The target is a Rieske iron-sulfur protein from Rhodocyclales, a member of a family of electron carriers. The sequence shown may be one domain of it.

Target: MEHGQKDGTASCGAMCNKTRRTALKLCAGAVVGWVTAPRNNAMADTPDSDQLQIGDRLVVADAETGAHKPLALSELTVGGKPVIAYPFDAASGTIRDGSRLNRVLLLRLDPSSLDERTRAMSADGVLAYSAVCTHQGCDLAEYNPTENVLFCFCHFSTFRPTHRGEVVSGPAPRNLPMLPLRLEGGQLVVADAFTSRPGATL

Starting nanobody: QVQLQESGGGLVQAGGSLRLSCAASGNIGSIKFQGWYRQAPGKEREFVAGILRDVPYYADSVKGRFTISRDNAKNTVYLQMNSLKPEDTAVYYCAADFDGERETYWGQGTQVTVSS

Co-folded model of the target and the binder:
Amino acid sequence: MEHGQKDGTASCGAMCNKTRRTALKLCAGAVVGWVTAPRNNAMADTPDSDQLQIGDRLVVADAETGAHKPLALSELTVGGKPVIAYPFDAASGTIRDGSRLNRVLLLRLDPSSLDERTRAMSADGVLAYSAVCTHQGCDLAEYNPTENVLFCFCHFSTFRPTHRGEVVSGPAPRNLPMLPLRLEGGQLVVADAFTSRPGATL
Amino acid sequence: QVQLQESGGGLVQAGGSLRLSCAASGNIGSIKFQGWYRQAPGKEREFVAGILRDVPYYADSVKGRFTISRDNAKNTVYLQMNSLKPEDTAVYYCAADFDGERETYWGQGTQVTVSS
């Protein structure tokens, strides 16, 4: 299900009457508007390529190699360093890296260390969090195993990855958004939208 | 009270090296974090390198060029800055967090200027 997006689906069966000329004129009168409707198309209007979708894979944020290889569970080591990734639509080959708000931090921990709700959103211990701090939107890429926190160095906000990204210390005013994952054939797959809006708190 | 004293800044040619020091003193408890931030004119302060619970961390822009280390007996961190570039020019601030405290302590800063 696409966020904020409306495929030219028939959501407007009510307003789009075939026989009313005035309605047709209104539709035509909104010339620029009709492109946004259903057919807008293009190509069949495709969804915004930067809009995260359920079913997306994840690819490493490594611009130097340009590799479009979806991450597999086996590539993440329990207790290993975090991996920064972007959502990837395998069908179209689109990496959704045009928006920083799609930047995802992947971390694998022992499933038994996760609380029940966190574990339910993980893939065999692999957790995905927004990599954008909720305080002022700095990049977040670090995990400290001794403190068991994801750590943003801009203003020292820390978040508990085993407990749905809850704020532990520092000025962040809300939890780090979590991206629910599942597995398909050993690959990490986005299972749902972020649990809350990524990015700085207004 | 806690004090952080930076030293080692100065003027250096591009490609050169500097070593910064930050000594923490006063009635300090166990150090949780100690590290370096920098602020260039007209820019926001940004993280450079730090040690959290004995694990070093680096900003991407300095990885491979800067090395942070700590002398626990002296409560001092060192920043070895190699292969300096003009874009490394900034005031470098030491920062520290201590166990049992929620405030971050900051030094007064030391200027690093890298000429091309």

The site comprises target strand residues E142, Y143, N144, F151, F156, T158 and S169, and loop residues P145, T146, E147, F153 and H155. Numbering is sequential along each chain, rather than following an antibody scheme.

All structures and outcomes here are computed, and none has been confirmed by experiment. Each variant adds one nanobody mutation to the reference, the best design so far, and is compared with it.

## Variant 1: L52D

Problem: What does L52D in CDR2 do?

Solution: Predicted affinity decreases, so the starting design remains the reference. L52 rests against target N144 and F151, and its backbone hydrogen-bonds to N144. The variant cannot be placed reliably, perhaps because a charged carboxylate is a poor neighbor for the F151 ring.

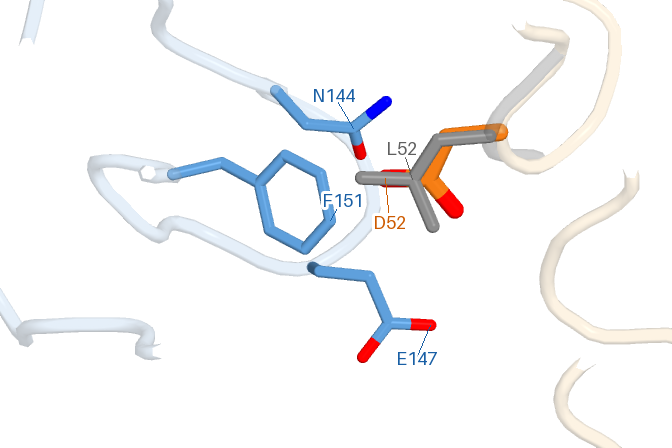
L52D overlaid on the reference pose, with the old side chain gray, the new one orange, and target N144, E147 and F151 blue. In every panel, a dashed line is a polar contact in that particular model; only those that persist from model to model count as bonds in the text.

## Variant 2: F33M

Problem: How does F33M in CDR1 fare?

Solution: Predicted binding is about the same, and the reference stands. F33 touches target F156, while flexible methionine also reaches F151 and F153. Elsewhere, nanobody R53 loses contact with target T146. Touching more residues does not guarantee a gain.

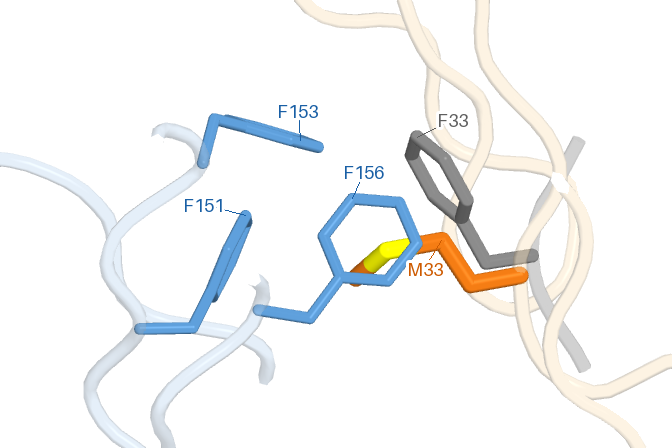
F33M with target F151, F153 and F156.

## Variant 3: K32I

Problem: What follows from K32I in CDR1?

Solution: The variant underperforms in silico and is dropped. K32 only grazes target E147 and S169, yet isoleucine leaves the binding pose uncertain. Lysine's positive charge may matter near acidic E147 even without close contact.

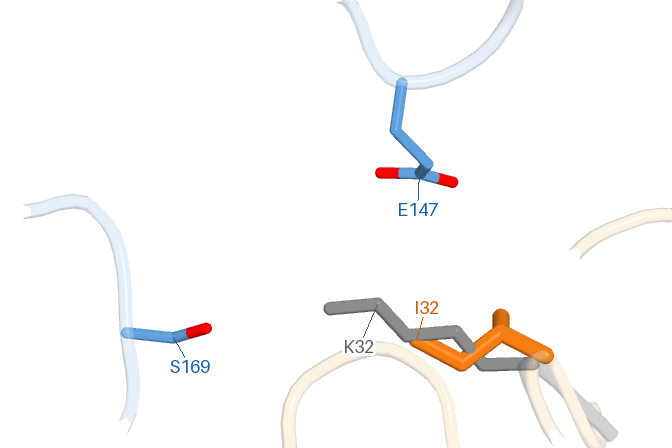
K32I overlaid on the reference pose, with target E147 and S169.

## Variant 4: F33Y

Problem: What does F33Y in CDR1 change?

Solution: Predicted affinity hardly moves, so F33 stays. The nanobody shifts, and tyrosine keeps the contact with target F156 while adding F153. Together with F33M, this suggests that several large side chains suit this aromatic patch.

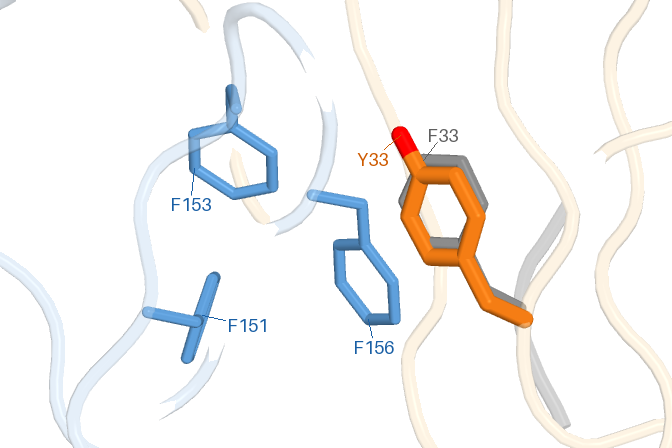
F33Y with target F151, F153 and F156.

## Variant 5: T104I

Problem: How does T104I in CDR3 compare?

Solution: Predicted affinity increases, and this variant becomes the reference. Both side chains lie against target F156, but isoleucine replaces a hydroxyl with hydrocarbon, which probably suits the ring better. The pose also moves, so the gain may not be purely local.

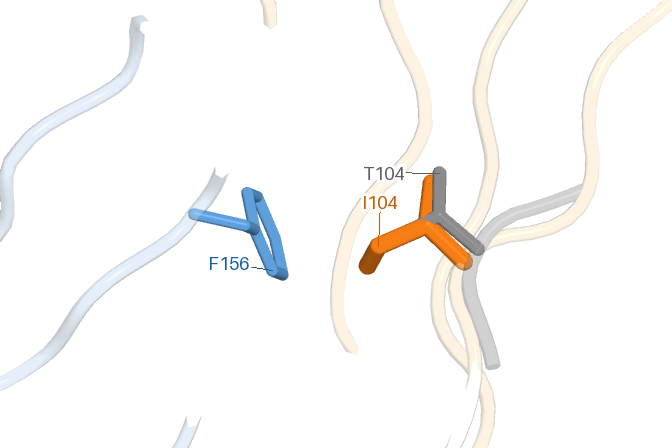
T104I with target F156.

## Variant 6: R53G

Problem: What happens with R53G in CDR2?

Solution: Predicted binding is essentially unchanged, and R53 is retained. Arginine contacts target T146 and E147, forming a salt bridge with the latter, whereas glycine merely brushes E147.

In the altered pose, nanobody L52 gains target E147 and F156, and nanobody D97 hydrogen-bonds to target S169. Meanwhile, nanobody F33 loses its contact with target F153, and nanobody Y57 its hydrogen bond to the target Y143 backbone. The gains may offset the losses.

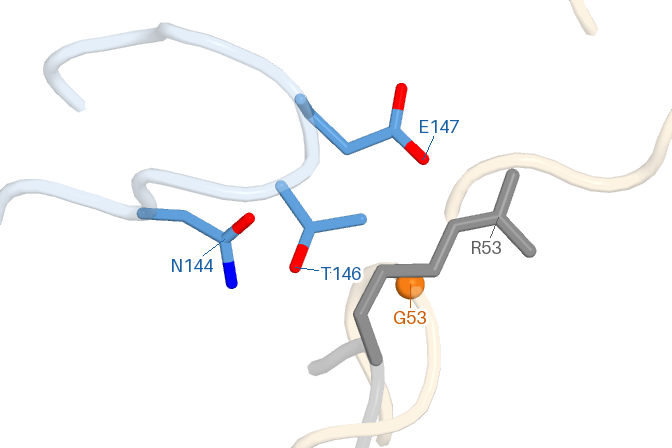
R53G with target N144, T146 and E147.

## Variant 7: K32L

Problem: What is the effect of K32L in CDR1?

Solution: The variant is expected to be a weaker binder and is set aside. K32 now lies against target E147, and leucine does too, but without a complementary charge. As the pose adjusts, nanobody L52 gains target F156 and nanobody F33 loses target F153. As with K32I, the missing charge is a plausible cause.

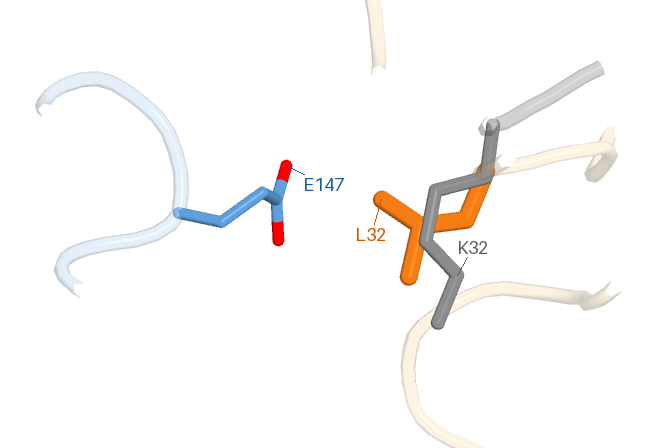
K32L with target E147.

## Variant 8: Y57M

Problem: How does Y57M in CDR2 perform?

Solution: Predicted binding is much weaker, so Y57 stays. Tyrosine sits against target E142 and F153, and hydrogen-bonds to N144 and the Y143 backbone. Methionine has neither ring nor hydroxyl, which may explain why no dependable pose emerges.

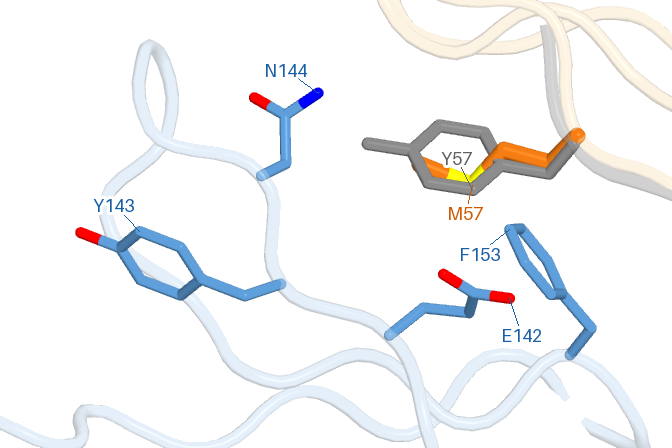
Y57M overlaid on the reference pose, with target E142, Y143, N144 and F153.

## Variant 9: R53D

Problem: What does R53D in CDR2 do?

Solution: Predicted affinity decreases sharply, and the reference holds. Arginine contacts target T146 and pairs with E147, while the aspartate variant has no reliable placement. Since glycine is tolerated here, repulsion from E147 is a likelier cause than loss of the salt bridge alone.

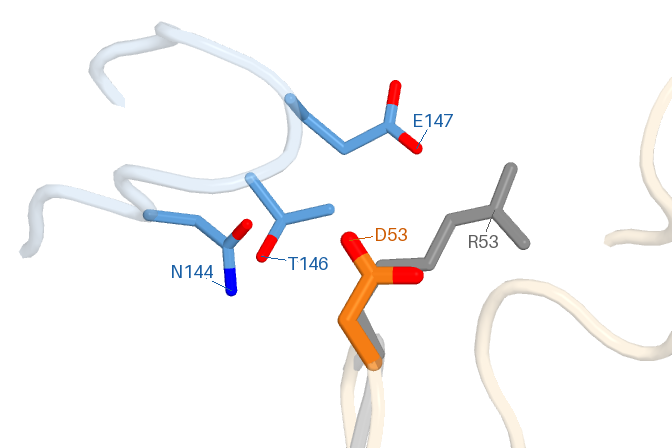
R53D overlaid on the reference pose, with target N144, T146 and E147.

## Variant 10: L52T

Problem: What comes of L52T in CDR2?

Solution: This mutation is predicted to diminish binding greatly and is not kept. Leucine covers target N144 and F151, and with threonine the pose becomes uncertain. Threonine is uncharged, so the trait it shares with aspartate seems to be a side chain too short or polar for this spot.

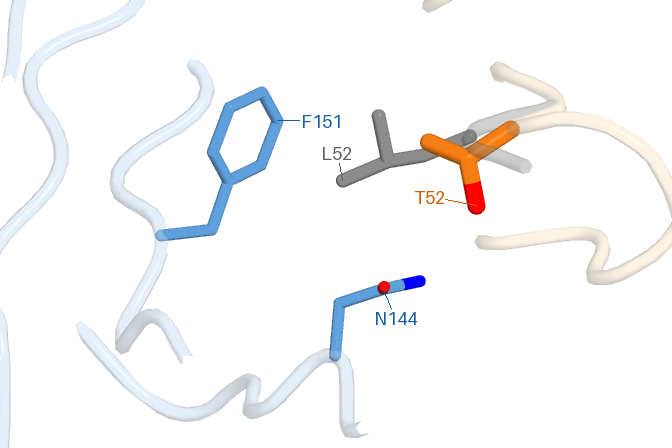
L52T overlaid on the reference pose, with target N144 and F151.

## Variant 11: D97Q

Problem: How does D97Q in CDR3 fare?

Solution: The variant outperforms the reference in silico and replaces it, carrying T104I along. D97 presses against target F156, which glutamine only skims. The pose shifts, and nanobody K32 gains a salt bridge with target E147. That pairing may help, as may removing a negative charge beside an aromatic ring.

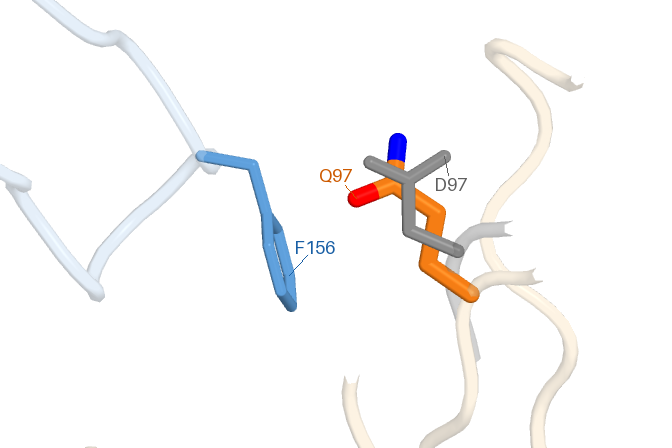
D97Q with target F156.

## Variant 12: Y57D

Problem: What does Y57D in CDR2 change?

Solution: The variant is expected to be a far weaker binder and is discarded. No trustworthy pose is found. Aspartate is probably too short to reproduce tyrosine's hydrogen bonds to target Y143 and N144 or its packing against F153, and it would bring negative charge near E142.

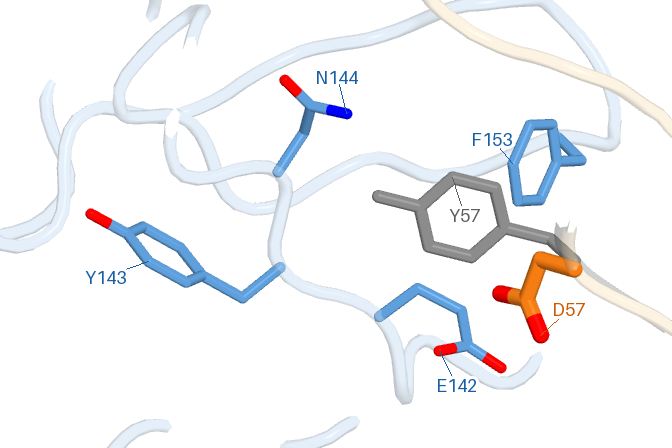
Y57D overlaid on the reference pose, with target E142, Y143, N144 and F153.

## Variant 13: Y57V

Problem: What happens with Y57V in CDR2?

Solution: Predicted affinity decreases steeply, leaving the reference in place and the variant's pose unresolved. Valine lacks tyrosine's reach toward target E142 and F153, and its side chain cannot hydrogen-bond to Y143 or N144. The methionine, aspartate and valine results suggest that the ring, the hydroxyl or both are needed.

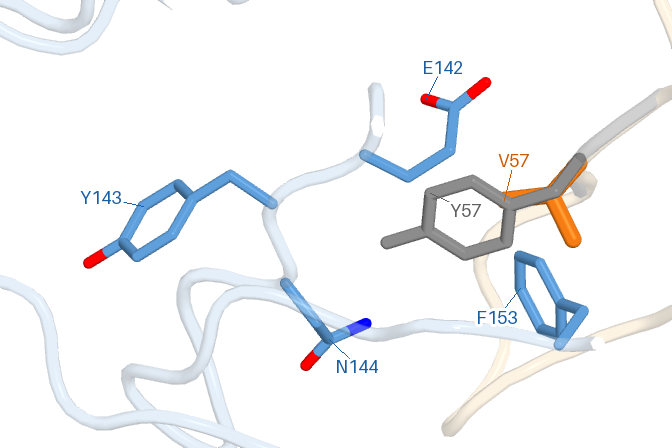
Y57V overlaid on the reference pose, with target E142, Y143, N144 and F153.

## Variant 14: V55I

Problem: How does V55I in CDR2 compare?

Solution: The mutation is predicted to boost binding and joins T104I and D97Q in the reference. Valine scarcely reaches target N144, whereas isoleucine settles against P145. Its extra carbon probably bridges the gap to the nonpolar proline ring.

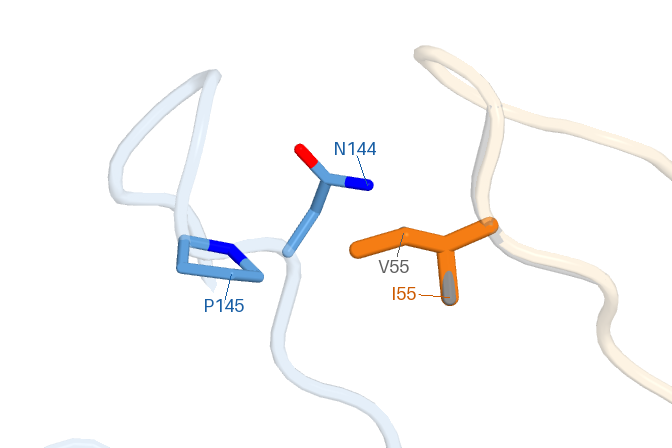
V55I with target N144 and P145, the previous binder overlaid on the new pose.

## Variant 15: K32R

Problem: What is the effect of K32R in CDR1?

Solution: Predicted binding is stronger, and the mutation is adopted. Lysine contacts target E147 and forms a salt bridge with it. Arginine keeps the bridge, lies against target F151 and hydrogen-bonds to T158, while nanobody Q97 closes onto target F156. The broad guanidinium group seems to extend the interface while preserving the charge that isoleucine and leucine lack.

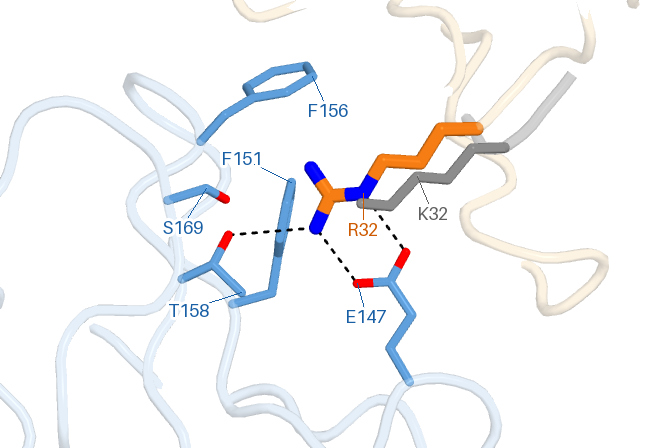
K32R with target E147, F151, F156, T158 and S169.

## The final design

The best design combines K32R, V55I, D97Q and T104I. It is expected to be a much stronger binder than the starting nanobody, and its interface is modelled with confidence.

Final nanobody: QVQLQESGGGLVQAGGSLRLSCAASGNIGSIRFQGWYRQAPGKEREFVAGILRDIPYYADSVKGRFTISRDNAKNTVYLQMNSLKPEDTAVYYCAAQFDGEREIYWGQGTQVTVSS

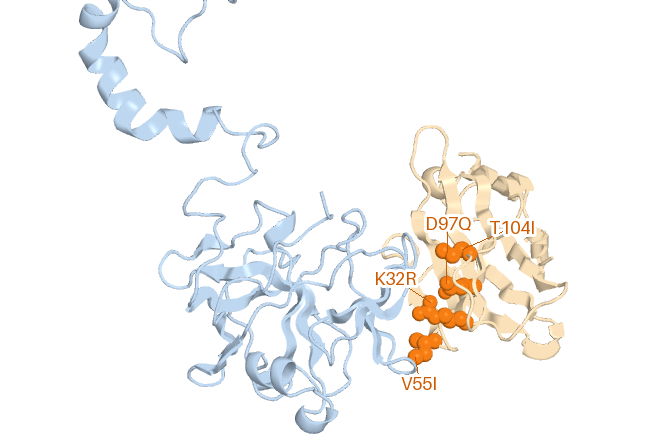
The final complex, with the target pale blue, the binder pale orange and the side chains that differ from the start as orange spheres.

## What this target wants

The predictions favor keeping nanobody Y57 and L52, the CDR2 pair around target N144. Tyrosine supplies both packing and hydrogen bonds, and leucine covers target F151.

They also favor nonpolar surface against the target's rings: I55 at P145, I104 at F156, and a large side chain at position 33, where phenylalanine, methionine and tyrosine perform similarly. Framework residues Y37 and F47 meet target F153, and Y37 hydrogen-bonds to its backbone, though neither is varied here.

Near target E147, the predictions favor positive charge at nanobody position 32, preferably arginine. Position 53 accepts arginine or glycine, and position 97 prefers neutral glutamine to aspartate. They argue against aspartate at 53, aliphatic side chains at 32, short polar ones at 52, and giving up the tyrosine at 57.